Researcher: This site on the CipC-like antibiotic response protein mixes acidic side chains, exposed backbone and hydrophobic groups. How does a nanobody cover the greasy parts while satisfying the polar ones?

The target is: MGHDQSKQAHEAIYGDQPPHESSWTHELIGGAAGFAAMKAYEDHVRSTGQQVSHPLMKEMLAGFAAAEVDKLFETKGLDFLDREEAKRQAVQQAHAIAEEKYGPGGTFNG

The starting nanobody, numbered sequentially like the target, is: QVQLVESGGGLVQAGGSLRLSCAASGSIFNIYNMGWYRQAPGKERELVAAIFNSGRTKYADSVKGRFTISRDNAKNTVYLQMNSLKPEDTAVYYCNFVLRLGSGFLARFEHYWGKGTPVTVSS

Here is the predicted structure of the unmutated complex.
Amino acid sequence: MGHDQSKQAHEAIYGDQPPHESSWTHELIGGAAGFAAMKAYEDHVRSTGQQVSHPLMKEMLAGFAAAEVDKLFETKGLDFLDREEAKRQAVQQAHAIAEEKYGPGGTFNG
Amino acid sequence: QVQLVESGGGLVQAGGSLRLSCAASGSIFNIYNMGWYRQAPGKERELVAAIFNSGRTKYADSVKGRFTISRDNAKNTVYLQMNSLKPEDTAVYYCNFVLRLGSGFLARFEHYWGKGTPVTVSS
């Protein structure tokens, strides 16, 4: 899933009229949370001025993505879903978006 | 058209056991999970147990160790073995199948529900 598709997933879930949460798939959640993780990472770098190595960036993205999935599961009726699968997909999406946006081995510099 | 038919509910004394069954009729494809929910009077419907297409299972904390979910994929049937029943387990139990519709990013889940089977656990 690319950057544009993940942005669309994010807009669907966090927008004004999200589809009912009983219909949400792991792909939708993964795209939305992965995009949110990329934005949180960029905001962190922007606010701290922190220069981040590529491995550290990937760790931060994984942490932000997993945390976003946990928030969704704690606030939405998602008992029918496998939370760990949603986390795996969100982390994979965050990493894929970063690779597309920053290039192989790249990071965000503000 | 998918119809879910539950069986196995009833009245049982505390400490007893019941086995619920739920079979789907009609053509069924792309089952993501099968599960059991319950609703006691005046309460919200809650998940009791689910079995995912991967084979992984999930249980409510209140039933863990006492209830076992299983399935027969050839018959599109899900089972709930309920042991060591307590009065707190009294509820209507609903079978739920979750199907994946569509493909890729735009896929969605649809839920199918049984009519419910009452379970009463007397002290």
């Amino acid at each position: 899933m690319g950057h544009d598709q993940s942005k669309q997933a994010h807009e669907a879930i966090y927008g004004d009229q999200p589809p009912h949460e009983s219909s949400w798939t792991h792909e939708l959640i993964g795209g939305a949370a992965g995009f949110a993780a990329m934005k949180a990472y960029e905001d962190h770098v922007r606010s701290t001025g922190q220069q981040v190595s590529h491995p550290l960036m990937k760790e931060m993205l994984a942490g932000f993505a997993a945390a976003e999935v946990d928030k969704l599961f704690e606030t939405k009726g998602l008992d029918f879903l496998d939370r760990e699968e949603a986390k795996r997909q969100a982390v994979q999406q965050a990493h894929a978006i970063a690779e597309e946006k920053y290039g192989p081995g790249g990071t965000f510099n503000g | 058209q998918v119809q879910l038919v539950e069986s196995g509910g009833g009245l049982v004394q505390a400490g007893g056991s019941l086995r619920l069954s739920c079979a789907a009729s009609g053509s069924i494809f792309n089952i993501y999970n099968m599960g059991w929910y319950r609703q006691a009077p005046g309460k919200e419907r809650e998940l009791v147990a689910a079995i995912f297409n991967s084979g992984r299972t999930k249980y409510a904390d209140s039933v863990k160790g006492r209830f076992t979910i299983s399935r027969d994929n050839a018959k599109n049937t899900v089972y709930l073995q309920m042991n060591s029943l307590k009065p707190e387990d009294t509820a209507v139990y609903y079978c739920n199948f979750v199907l994946r519709l569509g493909s890729g990013f735009l896929a969605r889940f649809e839920h199918y529900w049984g009519k419910g089977t009452p379970v009463t656990v007397s002290s």

Modeller: Every structure and outcome here is a prediction, with no measurement behind it. At the start, the binder's CDR1 and CDR2 loops mainly meet the target's D79 to D82 loop, while CDR3 reaches target S22 to E27, F80, L81 and the N-terminus. Each design is compared with its parent, the best so far.

Researcher: Binder F52 rests on target L81 and D82, and R108 grazes target S23 and T25. If we make F52Q and R108F, do we lose affinity?

Modeller: Yes, predicted affinity falls sharply, and no reliable pose emerges. Losing the ring against L81 may matter, but either swap could be responsible.

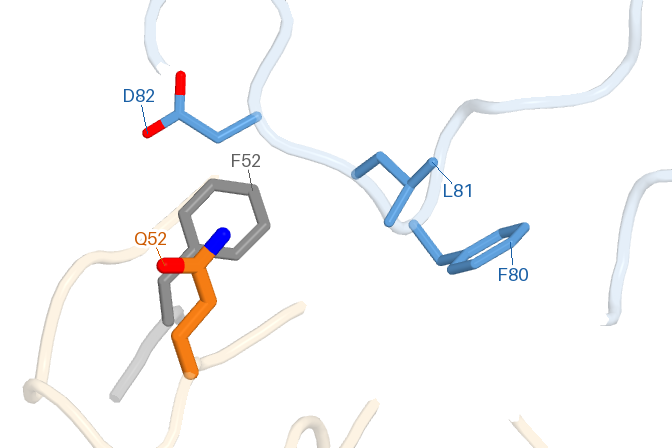
F52Q beside target F80, L81 and D82, with the old side chain gray, the new one orange and the target blue. Here and below, any dashes link polar atoms that lie close in one sampled model; the text goes by what most predictions agree on, which may be fewer bonds.

Researcher: Binder R56 salt-bridges target D82, A107 brushes target T25, and H111 contacts target S22 and F80. Weaker or stronger with R56Y, A107S and H111W?

Modeller: Much weaker, as predicted. The placement is too uncertain for contacts to explain why.

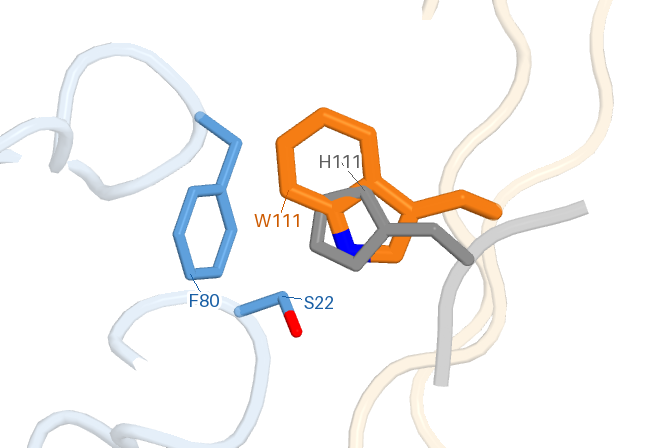
H111W beside target S22 and F80.

Researcher: Binder N53 and L106 have no lasting target contacts. Is N53D with L106F a gain, a loss or neutral?

Modeller: A predicted gain, making this the parent. Neither new side chain engages the target steadily, so the contacts offer no explanation.

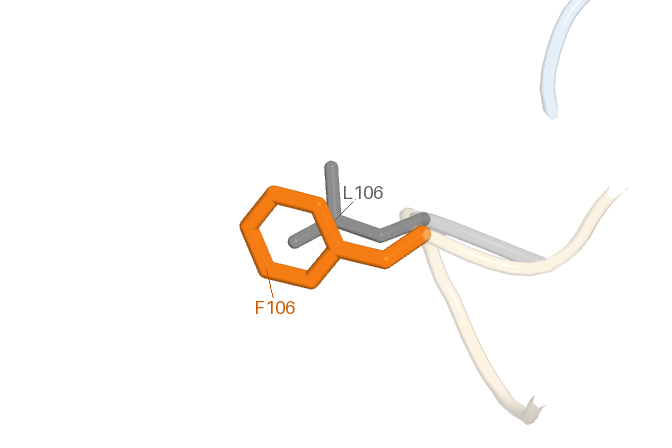
L106F, with no target residue near enough to draw.

Researcher: Binder F109 lies against target S23, T25, F80 and L81, pairing backbones with S23. If we make F109W and replace the salt-bridging arginine through R56S, do we lose affinity?

Modeller: Yes, computed affinity falls. W109 keeps those neighbours but bonds to target W24's backbone instead. S56 lets go of target D82, and binder F105 leaves target Q8. Leaving the salt bridge unreplaced may contribute.

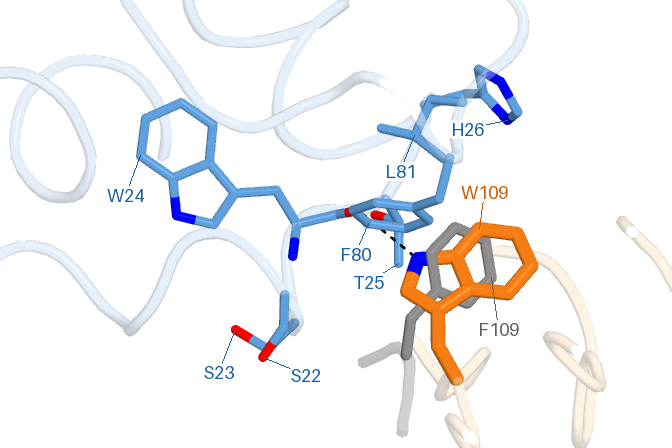
F109W among target S22 to H26, F80 and L81.

Researcher: Binder F29 has no stable contact, while F105 touches target M1, Q8 and A9. Weaker or stronger with F29S and F105W?

Modeller: Neither: predicted binding is about level, and the parent stays. S29 remains uninvolved, and W105 trades target Q8 for Q5 and L28.

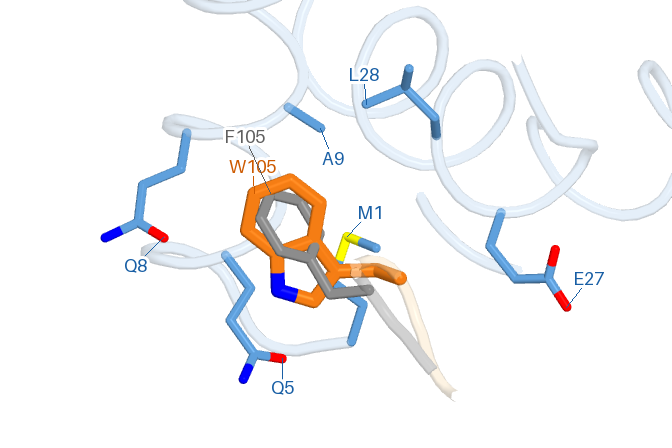
F105W among target M1, Q5, Q8, A9, E27 and L28.

Researcher: Binder N33 hydrogen-bonds to target F80's backbone, and F105 and F109 sit as before. How would you label N33R, F105W and F109Y together?

Modeller: A large predicted gain, and all three carry forward. R33 lies against target F80. W105 keeps the old ring's neighbours, adds target E27 and L28, and bonds through its backbone to T25. Y109 covers target S23, F80 and L81 and bonds to W24's backbone. Broader packing and backbone bonding plausibly outweigh contacts lost elsewhere with target D79 and F80, though no swap earns the credit alone.

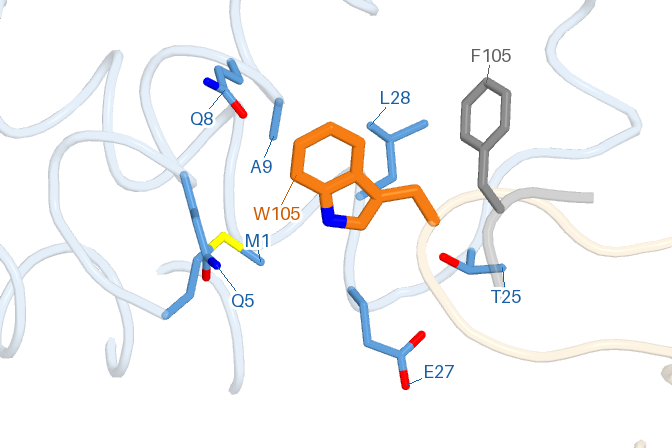
F105W near target M1, Q8, A9, T25, E27 and L28, with the old binder overlaid on the new pose.

Researcher: Binder R33 now covers target F80, and W105 spans from the target's N-terminus to L28. Do R33K and W105L cost affinity?

Modeller: Yes, a great deal in the model. K33 still meets F80, but L105 loses target M1, Q8 and A9. Leucine is probably too small to span that surface.

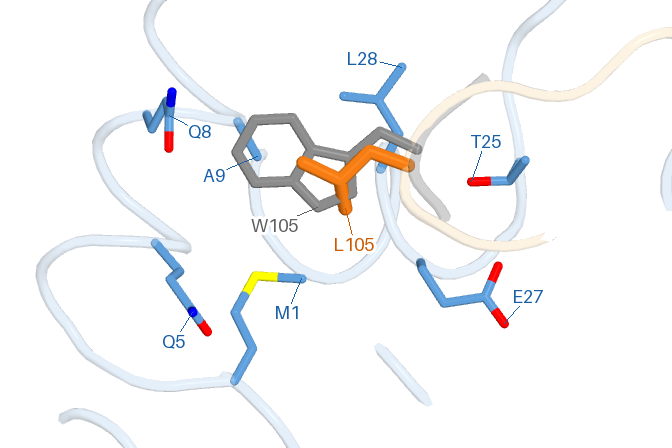
W105L near target M1, Q8, A9, T25, E27 and L28.

Researcher: Binder S54 skims target D82, and Y109 covers target S23, F80 and L81. Weaker or stronger with S54K and Y109K?

Modeller: Far weaker by prediction, with no dependable pose. A charged lysine may be a poor substitute for a ring on that hydrophobic patch.

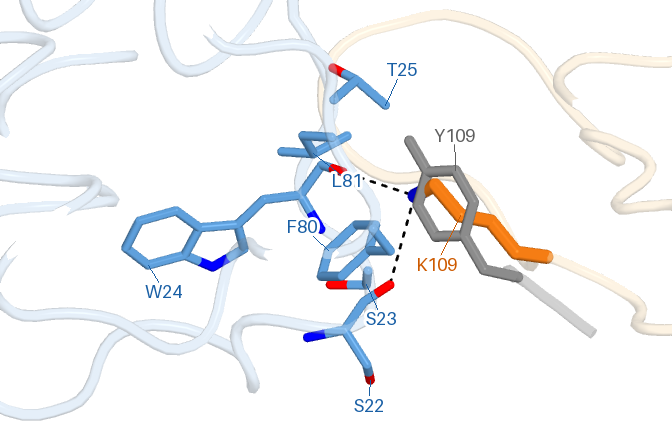
Y109K among target S22 to T25, F80 and L81.

Researcher: Binder R100 touches target T25 and salt-bridges E27, both also contacted by W105. Gain, loss or neutral for R100H with W105I?

Modeller: A large predicted loss, without a trustworthy pose. Isoleucine lacks tryptophan's broad face, which might contribute.

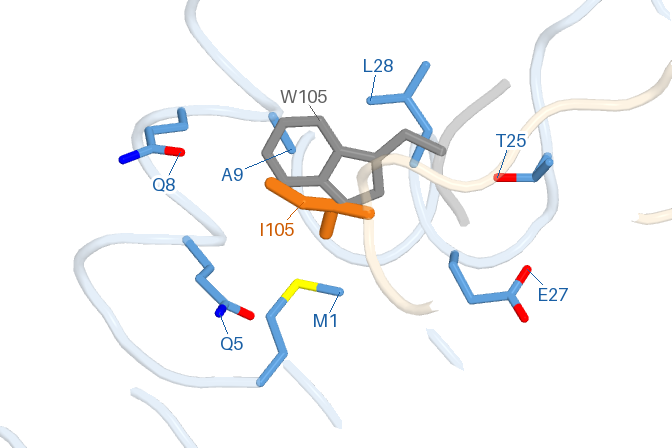
W105I near target M1, Q8, A9, T25, E27 and L28.

Researcher: In this parent, binder F106 nestles against target P19, S23, W24 and L28, and Y109 bonds to W24's backbone. If we revert with F106L and Y109F, do we lose affinity?

Modeller: Yes, modelled affinity drops steeply. L106 disengages, F109 resumes backbone pairing with target S23, and binder F52 leaves target L81 and D82. The ring at 106 may help anchor this pose.

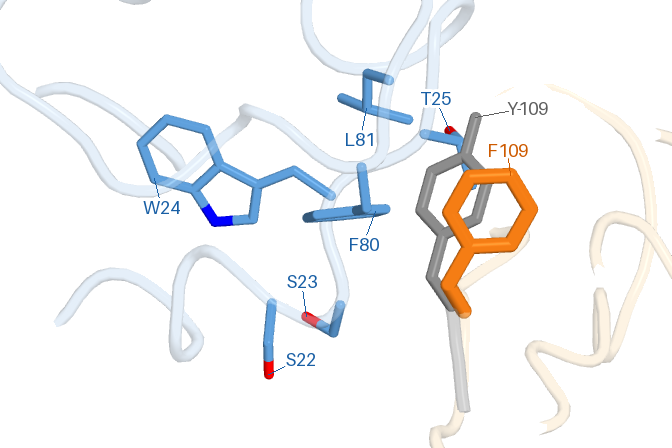
Y109F among target S22 to T25, F80 and L81, with the old binder overlaid on the new pose.

Researcher: Binder R56 and R100 form salt bridges with target D82 and E27 respectively. Weaker or stronger with R56N and R100Q?

Modeller: Stronger, as computed, and this becomes the parent. Binder N56 and S54 both hydrogen-bond to D82, K58 regains a bond to target D79's backbone, and Q100 only grazes target T25. Exposed salt bridges often yield little because water competes for the charges, so compact hydrogen bonding may serve better here.

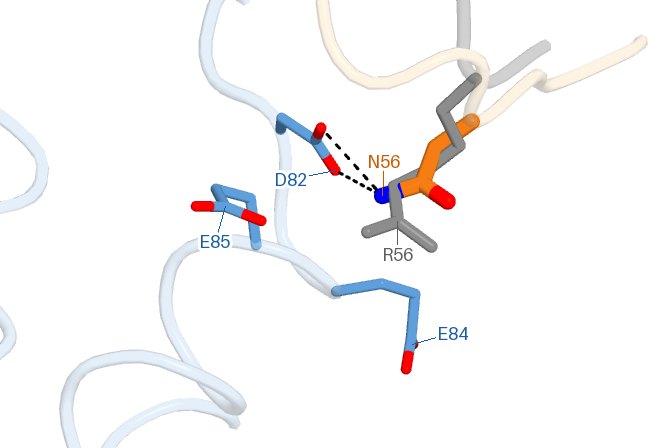
R56N beside target D82, E84 and E85.

Researcher: Binder F52 rests on target L81 and D82, and A107 pairs backbones with target S23. Which label fits F52L with A107S?

Modeller: A heavy predicted loss, with no settled pose. Both positions also changed in earlier losing designs, never alone, so either could be sensitive.

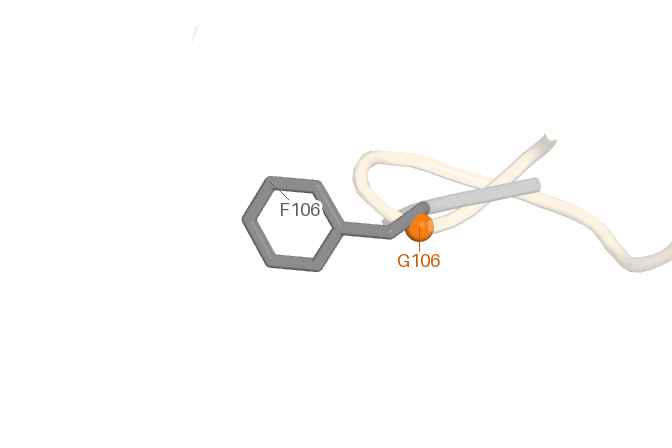
F106G, with the old binder overlaid on the new pose and no target residue near enough to draw.

Researcher: Let us put that last design in its proper sequence, since another precedes it from the same parent. Binder S54 bonds to target D82, and F106 covers target P19, S23, W24 and L28. Gain, loss or neutral for S54N with F106G?

Modeller: A large computed loss. The binder docks differently, with N54 on target H20 and G106 disengaged, possibly because the anchoring ring is gone. F52L with A107S follows, and its predicted fall in affinity leaves the parent unchanged too.

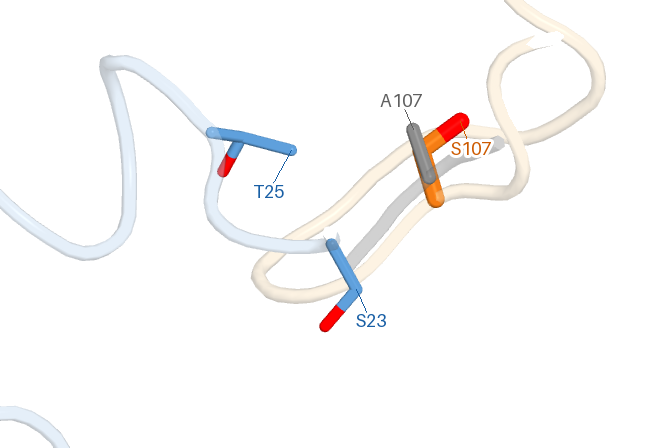
A107S beside target S23 and T25.

Researcher: With binder S54 and F106 placed as just described, and Y109 on target S23, F80 and L81, is binding weaker or stronger after S54A, F106L and Y109G?

Modeller: Much weaker in the prediction, and the pose shifts. A54 releases target D82, L106 moves to target Q8 and A9, and G109 makes only a backbone bond to S23. Stripping both rings likely removes too much packing.

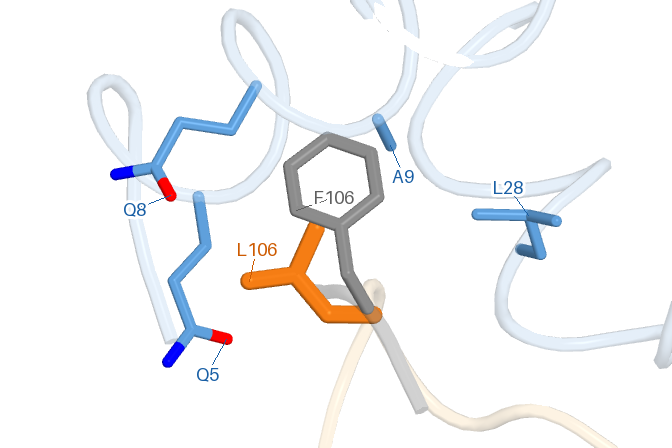
F106L near target Q5, Q8, A9 and L28, with the old binder overlaid on the new pose.

Researcher: Binder F52 touches target L81 and D82, while F106 sits by target W24 and L28. How would you label F52D with F106Y?

Modeller: A large predicted loss, with no credible placement. Aspartate could repel D82, and the added hydroxyl might fit poorly.

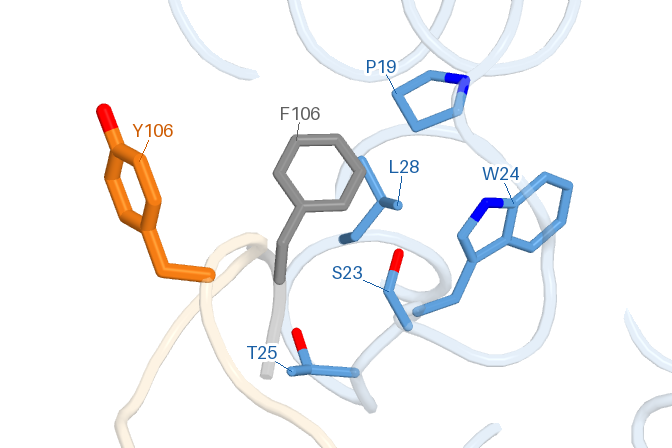
F106Y near target P19, S23 to T25 and L28, with the variant overlaid on the parent's pose.

Researcher: Binder R33 covers target F80 and bonds to D79's backbone, while Q100 brushes target T25. Do we lose affinity with R33Q and Q100Y?

Modeller: Yes, expected affinity falls a long way. Y100 settles against T25, but Q33 scarcely reaches F80 and lacks the D79 bond, suggesting that arginine's reach matters.

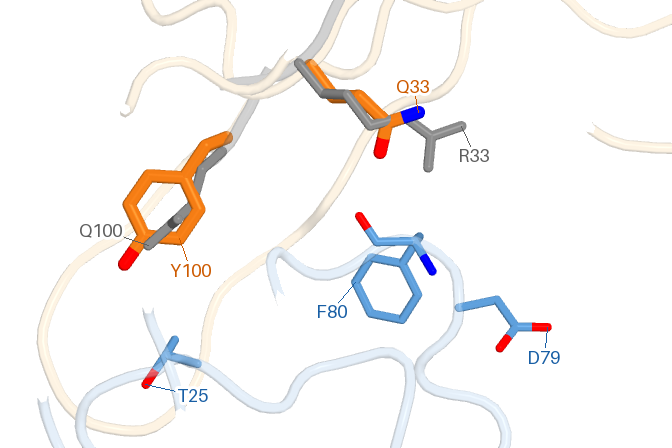
R33Q and Q100Y beside target T25, D79 and F80.

Researcher: Binder Q100 skims target T25, and W105 covers target Q8, A9, E27 and L28. Weaker or stronger with Q100S and W105Y?

Modeller: Far weaker, as modelled. S100 disengages, yet Y105 keeps most contacts, exchanging target Q8 for M1 and a bond to Q5's backbone. The contacts do not explain so large a drop.

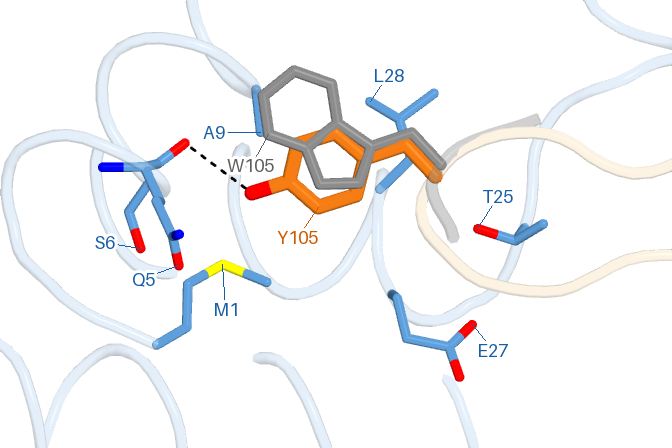
W105Y near target M1, Q5, A9, T25, E27 and L28.

Researcher: Binder D53 has no persistent partner, and Y109 lies on target S23, F80 and L81. Gain, loss or neutral for D53I with Y109D?

Modeller: A large predicted loss, and the pose is unresolved. A carboxylate probably suits neither the hydrophobic patch nor its acidic neighbours.

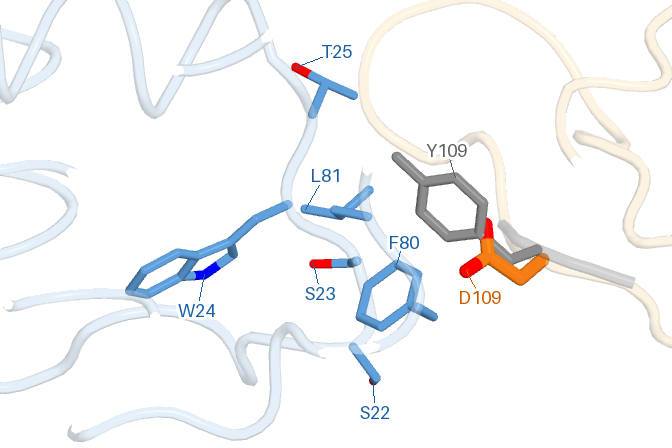
Y109D among target S22 to T25, F80 and L81, with the variant overlaid on the parent's pose.

Researcher: Which design is best overall?

Modeller: The one carrying N33R, N53D, R56N, R100Q, F105W, L106F and F109Y. It has a confidently modelled interface and is predicted to bind far better than the start.

Its sequence is: QVQLVESGGGLVQAGGSLRLSCAASGSIFNIYRMGWYRQAPGKERELVAAIFDSGNTKYADSVKGRFTISRDNAKNTVYLQMNSLKPEDTAVYYCNFVLQLGSGWFARYEHYWGKGTPVTVSS

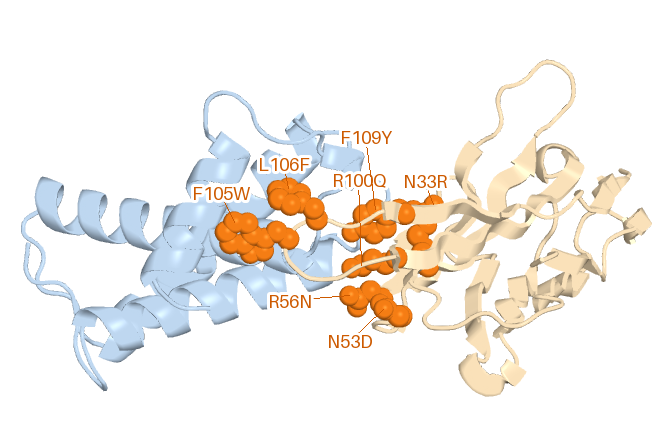
The whole final complex, with the target pale blue, the binder pale orange and side chains that differ from the start as orange spheres.

Researcher: What does this target want from a binder?

Modeller: The predictions favor an aromatic CDR3: W105 across target Q8, A9, E27 and L28, F106 against target P19, W24 and L28, and Y109 over target F80 and L81. The binder's backbone at G104, W105 and A107 adds hydrogen bonds along target S23 and T25.

Around the target's acidic loop, they favor binder rings Y32 and F52 against L81, long basic R33 and K58 reaching D79's backbone, and small neutral donors S54 and N56 at D82. Salt bridges from binder positions 56 and 100 appear dispensable. Swaps always come in groups, so each preference is an inference, but the predictions argue against shrinking the binder's rings at 52, 105, 106 or 109, or putting charge at 52 or 109.